Substitutions in a minibinder against a bacterial phage-related protein

An arginine stood out on one helix of the target, a bacterial phage-related protein, offering a binder both a charged tip for hydrogen bonds and a long stem to pack against. Farther along lay leucines, a phenylalanine and a tyrosine, bordered by acidic side chains. All structures and binding effects described here were computed rather than measured, and they may be mistaken.

Target sequence: MSKWRIEYYEDHRGDKPVEAYIDSLPVEKQANIFRLFDLLEEFGIQLGTPYLKHIEGKIWEMRPGSERILYFTFTGRKFVLLNGFTKKTRKTPKKEIKIAQKRKKDYEEKNKC

Starting binder sequence: EPVPTLSDEELQEFLAGFQAAAEQDLTAEEFRQQMQEAVGVITSVSMSEESAQQLKAALRALHERRQQAKAEEEARARQ

Here is the predicted structure of the unmutated complex.
């Protein structure tokens, strides 16, 4: 029986944007995000709404407090984390969604078949 | 929507109630409601790591009880 895994998207320079985003947050907010990661690794998509919300296409959003992490699921029970930001409005900004879509495409090309 | 901030007493009352609910056979809807409440508290309420671990443990117990009930139901259906 396989557990879910959290994977940070890594760009062509070796940088992990979501990891960097989390590192920039106050310690309390980091703790809340890591608590959600622990739950996701154990329970996967069963957490459901409002903690996992569909955004567009295959792009989903995790909601640990006021922070938002865009992700998609990939084969092998993986949450691939694409983009992180702090929510200022109810709707996810189109800019963040477009960044996530580009990174998802890049990830899929690198991890073909 | 985030779960409101809880006092230490309110958190302890929540933990006790959740633990008691986790010892019962819940419907699928009741299970999902309890899971969502626990996740909301764990991810949005300021609490000690000890309290977070207690709530995580109760959530695991609830999930295991639900999975066991489903497995027993499926096993009987095969006979």
């Amino acid at each position: 029986m396989s557990k879910w895994r959290i994977e940070y998207y890594e760009d062509h320079r070796g940088d992990k944007p979501v990891e960097a985003y989390i590192d920039s947050l106050p310690v309390e907010k980091q703790a809340n995000i890591f608590r959600l990661f622990d739950l996701l690794e154990e329970f996967g998509i069963q957490l459901g709404t409002p903690y996992l919300k569909h955004i567009e296409g295959k792009i989903w959003e995790m909601r640990p407090g006021s922070e938002r992490i865009l992700y998609f699921t990939f084969t092998g029970r993986k949450f691939v984390l694409l983009n992180g930001f702090t929510k200022k409005t109810r709707k996810t900004p189109k800019k963040e969604i477009k960044i996530a879509q580009k990174r998802k495409k890049d990830y899929e090309e690198k991890n073909k078949c | 929507e985030p779960v409101p901030t809880l006092s230490d007493e309110e958190l302890q009352e929540f933990l006790a109630g959740f633990q008691a609910a986790a010892e019962q056979d819940l419907t699928a809807e009741e299970f999902r409601q309890q899971m969502q409440e626990a996740v909301g508290v764990i991810t949005s309420v300021s609490m000690s790591e000890e309290s977070a671990q207690q709530l995580k443990a109760a959530l695991r117990a609830l999930h295991e009880r639900r999975q066991q009930a489903k497995a027993e139901e499926e096993a009987r259906a095969r006979q």

The binder, 79 residues long, met the site with its second and third helices and the loop between them, which passed over that arginine, target R35. Each mutant was made from the best design so far, called the template, and every substitution was in the binder.

The first mutant combined Q36R, V39A and R60E, and was predicted to be a far worse binder than the template. It could not be placed reliably on the target. In the template, binder Q36 had hydrogen-bonded to the backbone of target T49, binder V39 had rested on target L39 and Y51, and binder R60 had formed a salt bridge with target E42. Reversing that charge probably introduced repulsion, though any of the substitutions could have contributed.

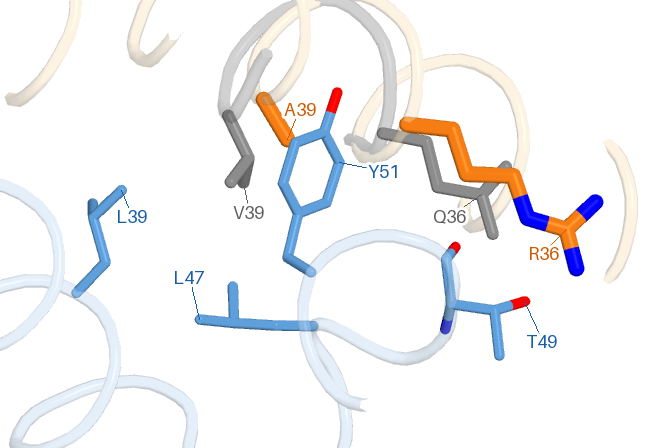
Q36R and V39A are laid onto the template's pose near target L39, L47, T49 and Y51, with old side chains gray, new ones orange and target residues blue. Throughout, dashed lines are the polar contacts of just the one model drawn; the discussion ignores those that don't recur across predictions.

Set against the template, the I42T mutant was expected to bind far more weakly, and no dependable complex emerged. Binder I42, near the end of the second helix, had leaned on target R35 while hydrogen-bonding to it through the backbone. Threonine has the same backbone atoms, so its smaller, more polar side chain was the likely cause.

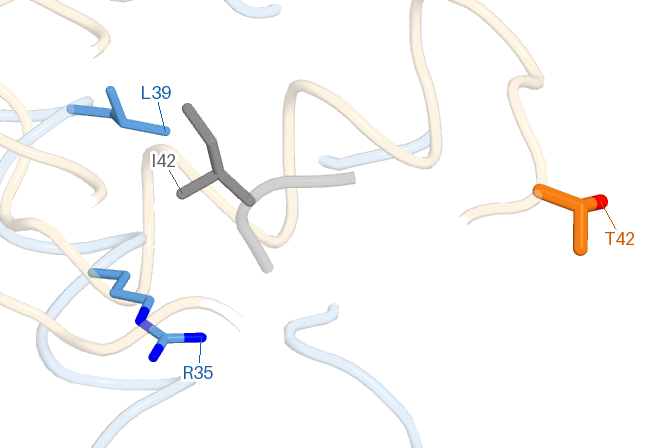
I42T is laid onto the template's pose beside target R35 and L39.

Computed binding after M47S was far worse than that of the template, with no clear docking position. Binder M47, in the loop, had made a backbone hydrogen bond to target R35. Serine could in principle do the same, which suggested that the methionine side chain helped hold the loop in shape.

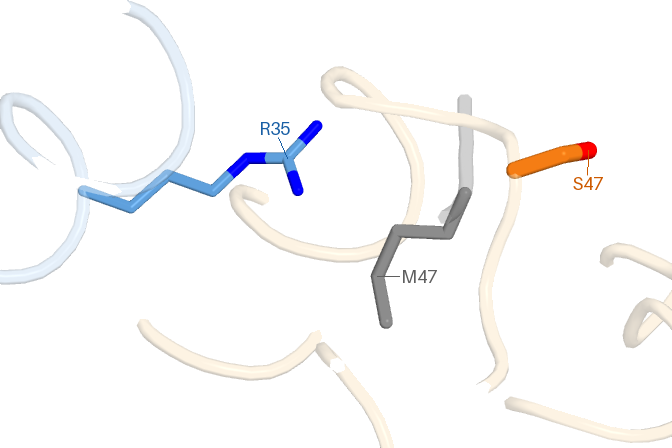
M47S is laid onto the template's pose next to target R35.

The predicted outcome for Q36N, relative to the template, was a large loss, and the binder's placement became uncertain. From the second helix, binder Q36 had reached the backbone of target T49 while its own backbone bonded to target Y51. Asparagine carries the same amide on a chain one carbon shorter, so it may have fallen short.

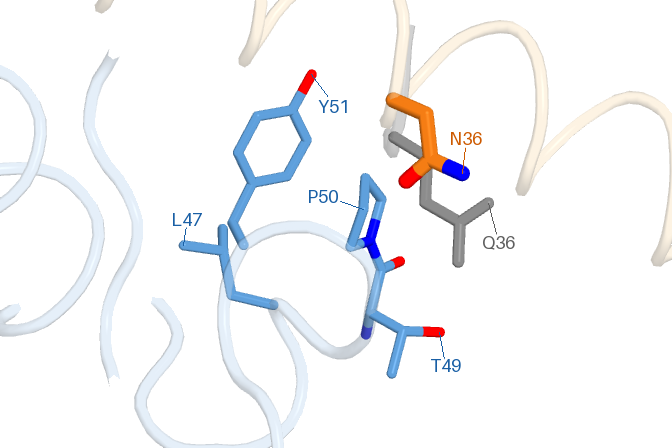
Q36N is shown with target L47, T49, P50 and Y51.

For V45I, A52F and H63F together, the computed call was better. On the third helix, binder A52 had touched only target R35, whereas phenylalanine spread across target R35, D38 and L39. Binder F63 kept the histidine's contact with target F43 and replaced its hydrogen bond to target Q46 with packing. In the loop, binder I45 gained a backbone hydrogen bond to target R35, while nearby binder T43 lost its bond to target N32. Burial of more nonpolar surface was a plausible explanation, although no substitution was tested alone. This mutant became the template.

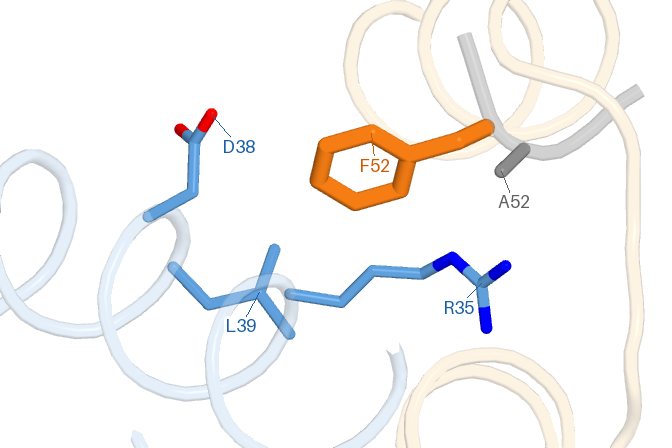
A52F is shown against target R35, D38 and L39.

The combination of G40D, K56M and R60F was predicted to be a severe setback, and it gave no trustworthy arrangement. The backbone of binder G40 had bonded to target Y51, where an added side chain might crowd the approach. Binder K56 had formed salt bridges with target D38 and E42, and binder R60 with the latter, pairings that uncharged replacements could not supply.

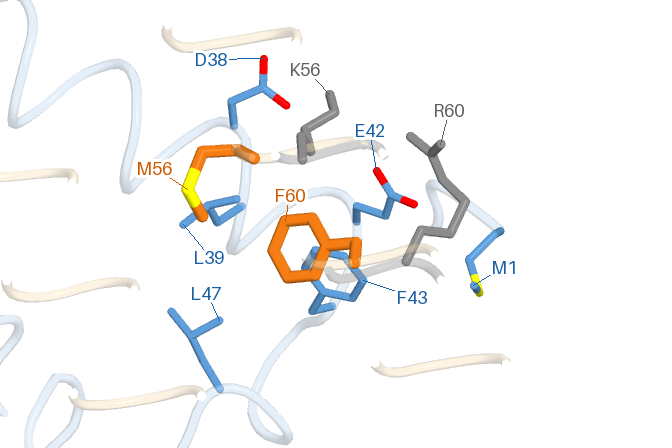
R60F and K56M are laid onto the template's pose near target D38, L39, E42 and F43.

The mutant carrying M35L, F52Y and Q53F was modelled to be about as good a binder as the template. Binder L35 lay against target L47 as methionine had, and binder position 53 still made no lasting contact. Binder Y52 gained a hydrogen bond to target D38 but left target L39, possibly an even trade. The template was retained.

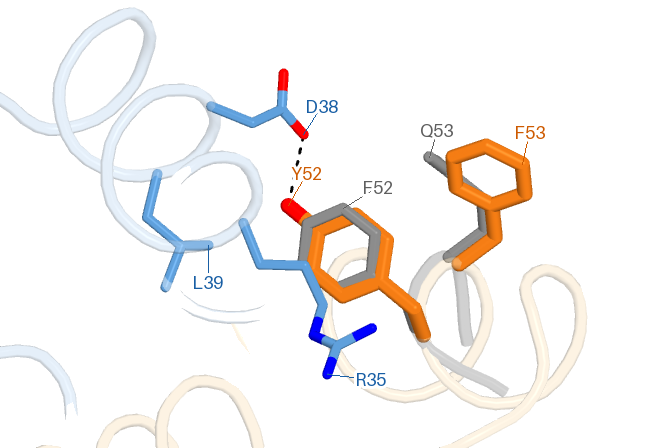
F52Y and Q53F are shown with target R35, D38 and L39.

Compared with the template, the mutant with E13R and S46P was predicted to bind more tightly. Binder position 13, on the first helix, had no stable target contact before or after, and proline in the loop only grazed target E28 and R35, as serine had. Binder F63 took over from binder M35 in touching target L47, and binder V3 left target E28. These shifts did not explain the gain, though proline may have stiffened the loop. Both substitutions were carried forward.

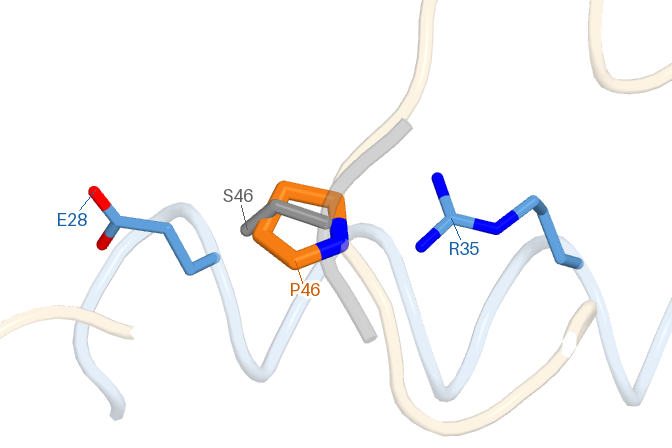
S46P is shown near target E28 and R35.

Modelled binding after S44D and F52Y was far worse than that of the template. Binder S44, at the end of the second helix, had brushed target N32, while aspartate made no lasting contact. Tyrosine again exchanged packing on target L39 for a bond to target D38. The backbones of binder I42 and I45 released target R35, which bonded to that of binder M47 instead. Since tyrosine had been tolerated in another combination, the aspartate was the likelier cause, though it was not isolated.

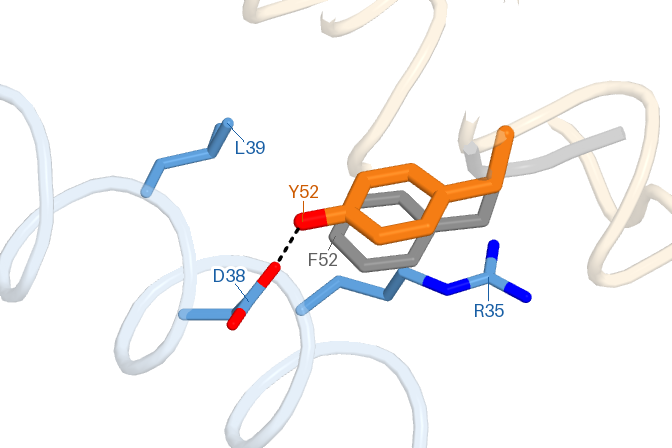
F52Y is shown beside target R35, D38 and L39.

The computed outcome for V39A, S44K and F63M, relative to the template, was a loss. Binder V39 had touched target L39, L47 and Y51, but alanine reached only the tyrosine. Binder M63 stayed on target F43 and Q46 without reaching target L47, and binder K44 merely skimmed target G65. Backbone hydrogen bonds around target Y51 and R35 also shifted. Thinner coverage of the target's leucines was a reasonable explanation.

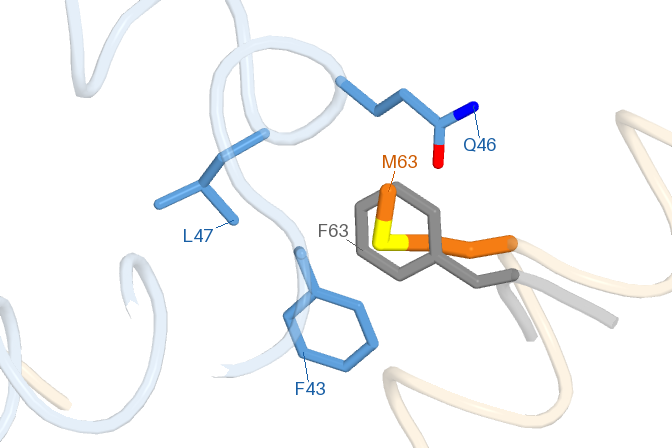
F63M is shown with target F43, Q46 and L47.

For F52M, L59N and R60I, the predicted call was far worse, with no reliable bound structure. Binder F52 had covered target R35, D38 and L39, binder L59 had sat on target L39 and F43, and binder R60 had paired with target E42. The third helix thus lost a ring, a nonpolar contact and a charge at once, and their effects could not be separated.

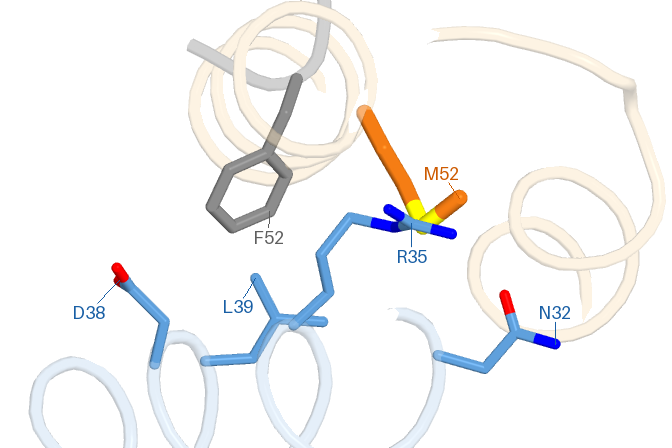
F52M is laid onto the template's pose among target N32, R35, D38 and L39.

E37L was likely a wash, according to the prediction. Neither glutamate nor leucine at this position on the binder's second helix engaged the target consistently, which probably explained why so large a chemical change mattered so little. It was not kept.

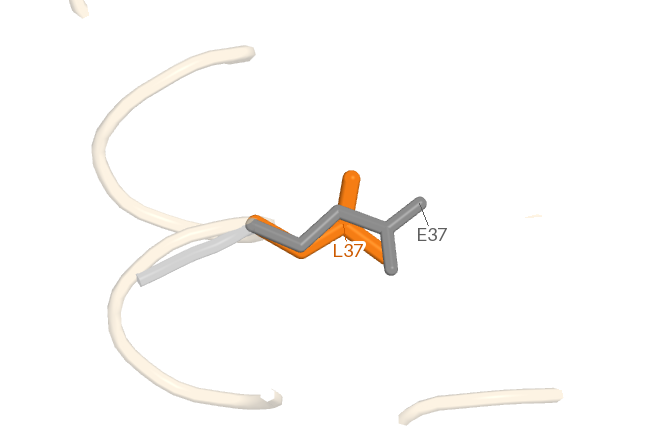
E37L is shown with no target residue close enough to be drawn.

The mutant with F52E and L59M was predicted to be a far worse binder than the template, and its position on the target was unresolved. Glutamate replaced a ring that had lain against target R35, D38 and L39, and would presumably be repelled by the aspartate. Methionine may also have fitted target L39 and F43 less well than binder L59 had.

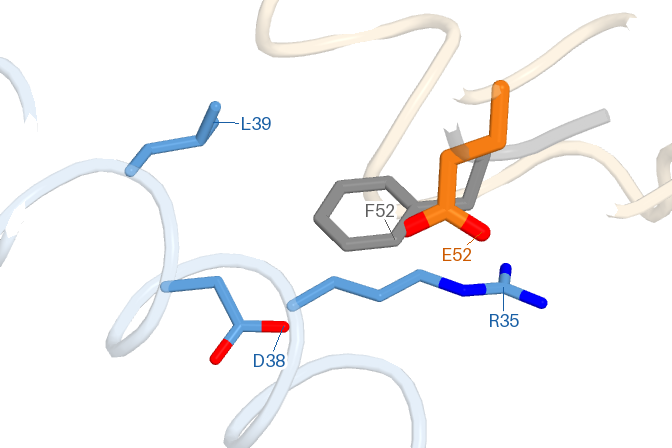
F52E is shown with target R35, D38 and L39.

Against the template, the mutant with K56M, R60K and Q67N was expected to bind far more weakly. Binder M56 packed against target D38, L39 and F43 but lacked the lysine's salt bridges to target D38 and E42. Binder K60 preserved the bridge to target E42, and binder N67 gave up only a faint touch on target Q46. Binder I42 and I45 also lost their backbone bonds to target R35. The missing charge at binder position 56 was the leading suspect, without proof.

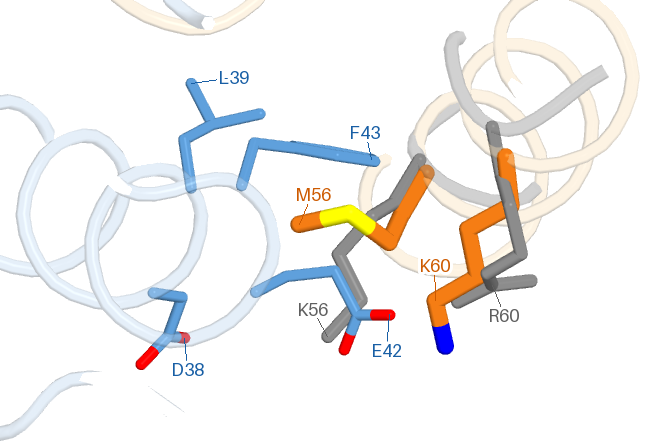
K56M and R60K are shown facing target D38, L39, E42 and F43.

Predicted binding after P46L was worse than that of the template. Leucine settled against target E28, which proline had only grazed, and the binder's amino terminus gained contacts with target E28 and K29. However, target R35 lost its hydrogen bond with binder I42 and its packing with binder M47, and binder V39 left target L47. The loop's shape appeared to matter more than added contact at the rim.

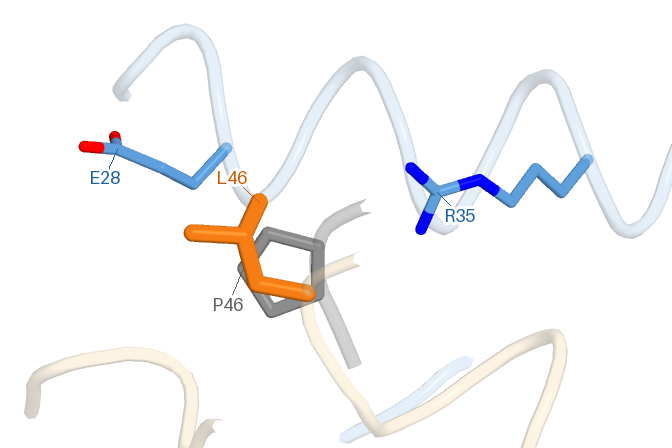
P46L is shown near target E28 and R35.

The modelled outcome for I42P, measured against the template's prediction, was a large loss, and no convincing complex was found. Binder I42 had packed against target R35 and L39 and bonded to the arginine through its backbone. Proline lacks both the reach of isoleucine and the amide hydrogen used within a helix, so it probably disturbed packing and backbone together.

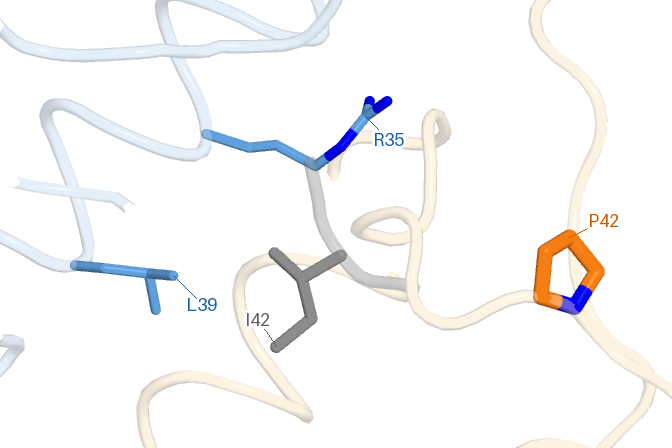
I42P is laid onto the template's pose beside target R35 and L39.

For S51V, the computed call was better. Neither serine nor valine at this position on the binder's third helix made a persistent target contact, and the only addition was binder V3 resting on target K29. The contacts offered no clear explanation. The mutant became the template.

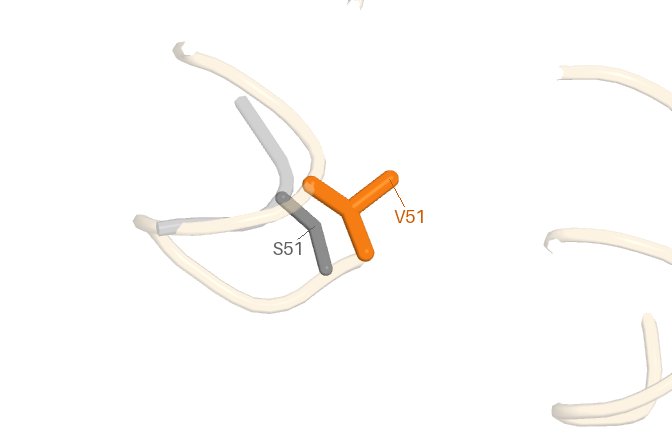
S51V is shown with no target residue near enough to appear.

F31Y was predicted to be a setback. Neither ring, on the binder's second helix, held a contact with the target, yet binder Q36 lost its hydrogen bond to the backbone of target T49. The added hydroxyl may have altered packing within the binder and nudged the helix.

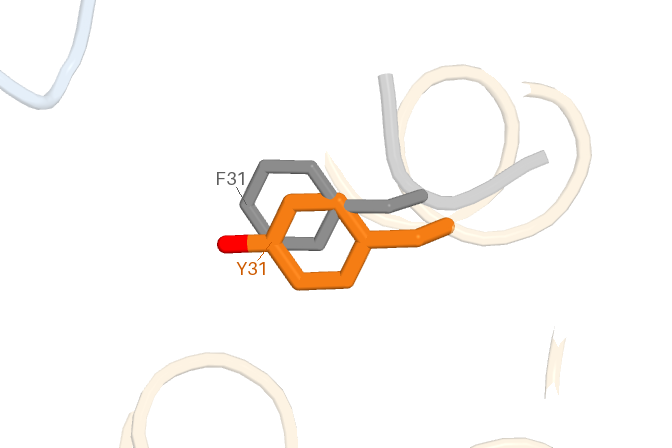
F31Y is shown with no target residue within drawing range.

The mutant combining F31Y and Q54E was computed to be a worse binder than the template. Neither position engaged the target before or after. Binder T43 gained contact with target P64, but the bond from binder Q36 to target T49 vanished again. Tyrosine alone had produced the same loss, so the third-helix glutamate apparently offered no rescue.

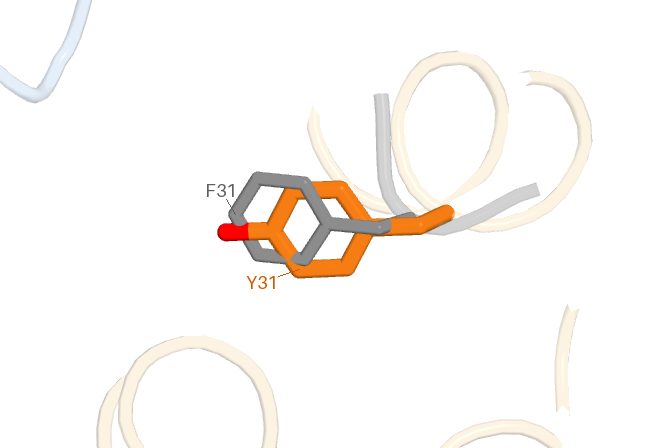
F31Y is shown in the double mutant, with no target residue close enough to be drawn.

The best design was therefore the template established by S51V. It carried E13R, V45I, S46P, S51V, A52F and H63F, had a confidently modelled interface, and was predicted to bind far better than the starting design.

Final binder sequence: EPVPTLSDEELQRFLAGFQAAAEQDLTAEEFRQQMQEAVGVITSIPMSEEVFQQLKAALRALFERRQQAKAEEEARARQ

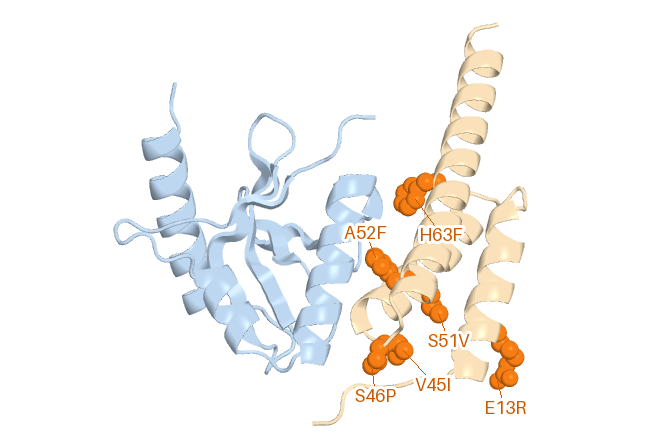
The whole final complex is shown with the target pale blue, the binder pale orange and the side chains that differ from the start as orange spheres.

The predictions favored a binder that surrounded target R35, with backbone hydrogen bonds from binder I42 and I45 and nonpolar packing from binder I42, M47 and F52. In the binder's loop, proline fared better than leucine at position 46. Target L39, F43 and L47 were best covered by the hydrophobic side chains of binder V39, F52, L59 and F63, while target D38 and E42 were matched by the positive charges of binder K56 and R60, although these preferences came from combined substitutions. At the target loop bearing T49 and Y51, the favored designs kept the full reach of binder Q36 and the backbone bond of binder G40. Away from direct contact, they favored valine at binder position 51 and phenylalanine at 31.

The predictions argued against shortening binder Q36, placing threonine or proline at binder position 42, or reducing binder M47 to serine. With less certainty, they also disfavored acidic residues at binder positions 40, 44, 52 and 60, smaller or polar side chains over the target's leucines, and removal of the positive charges facing its acidic edge.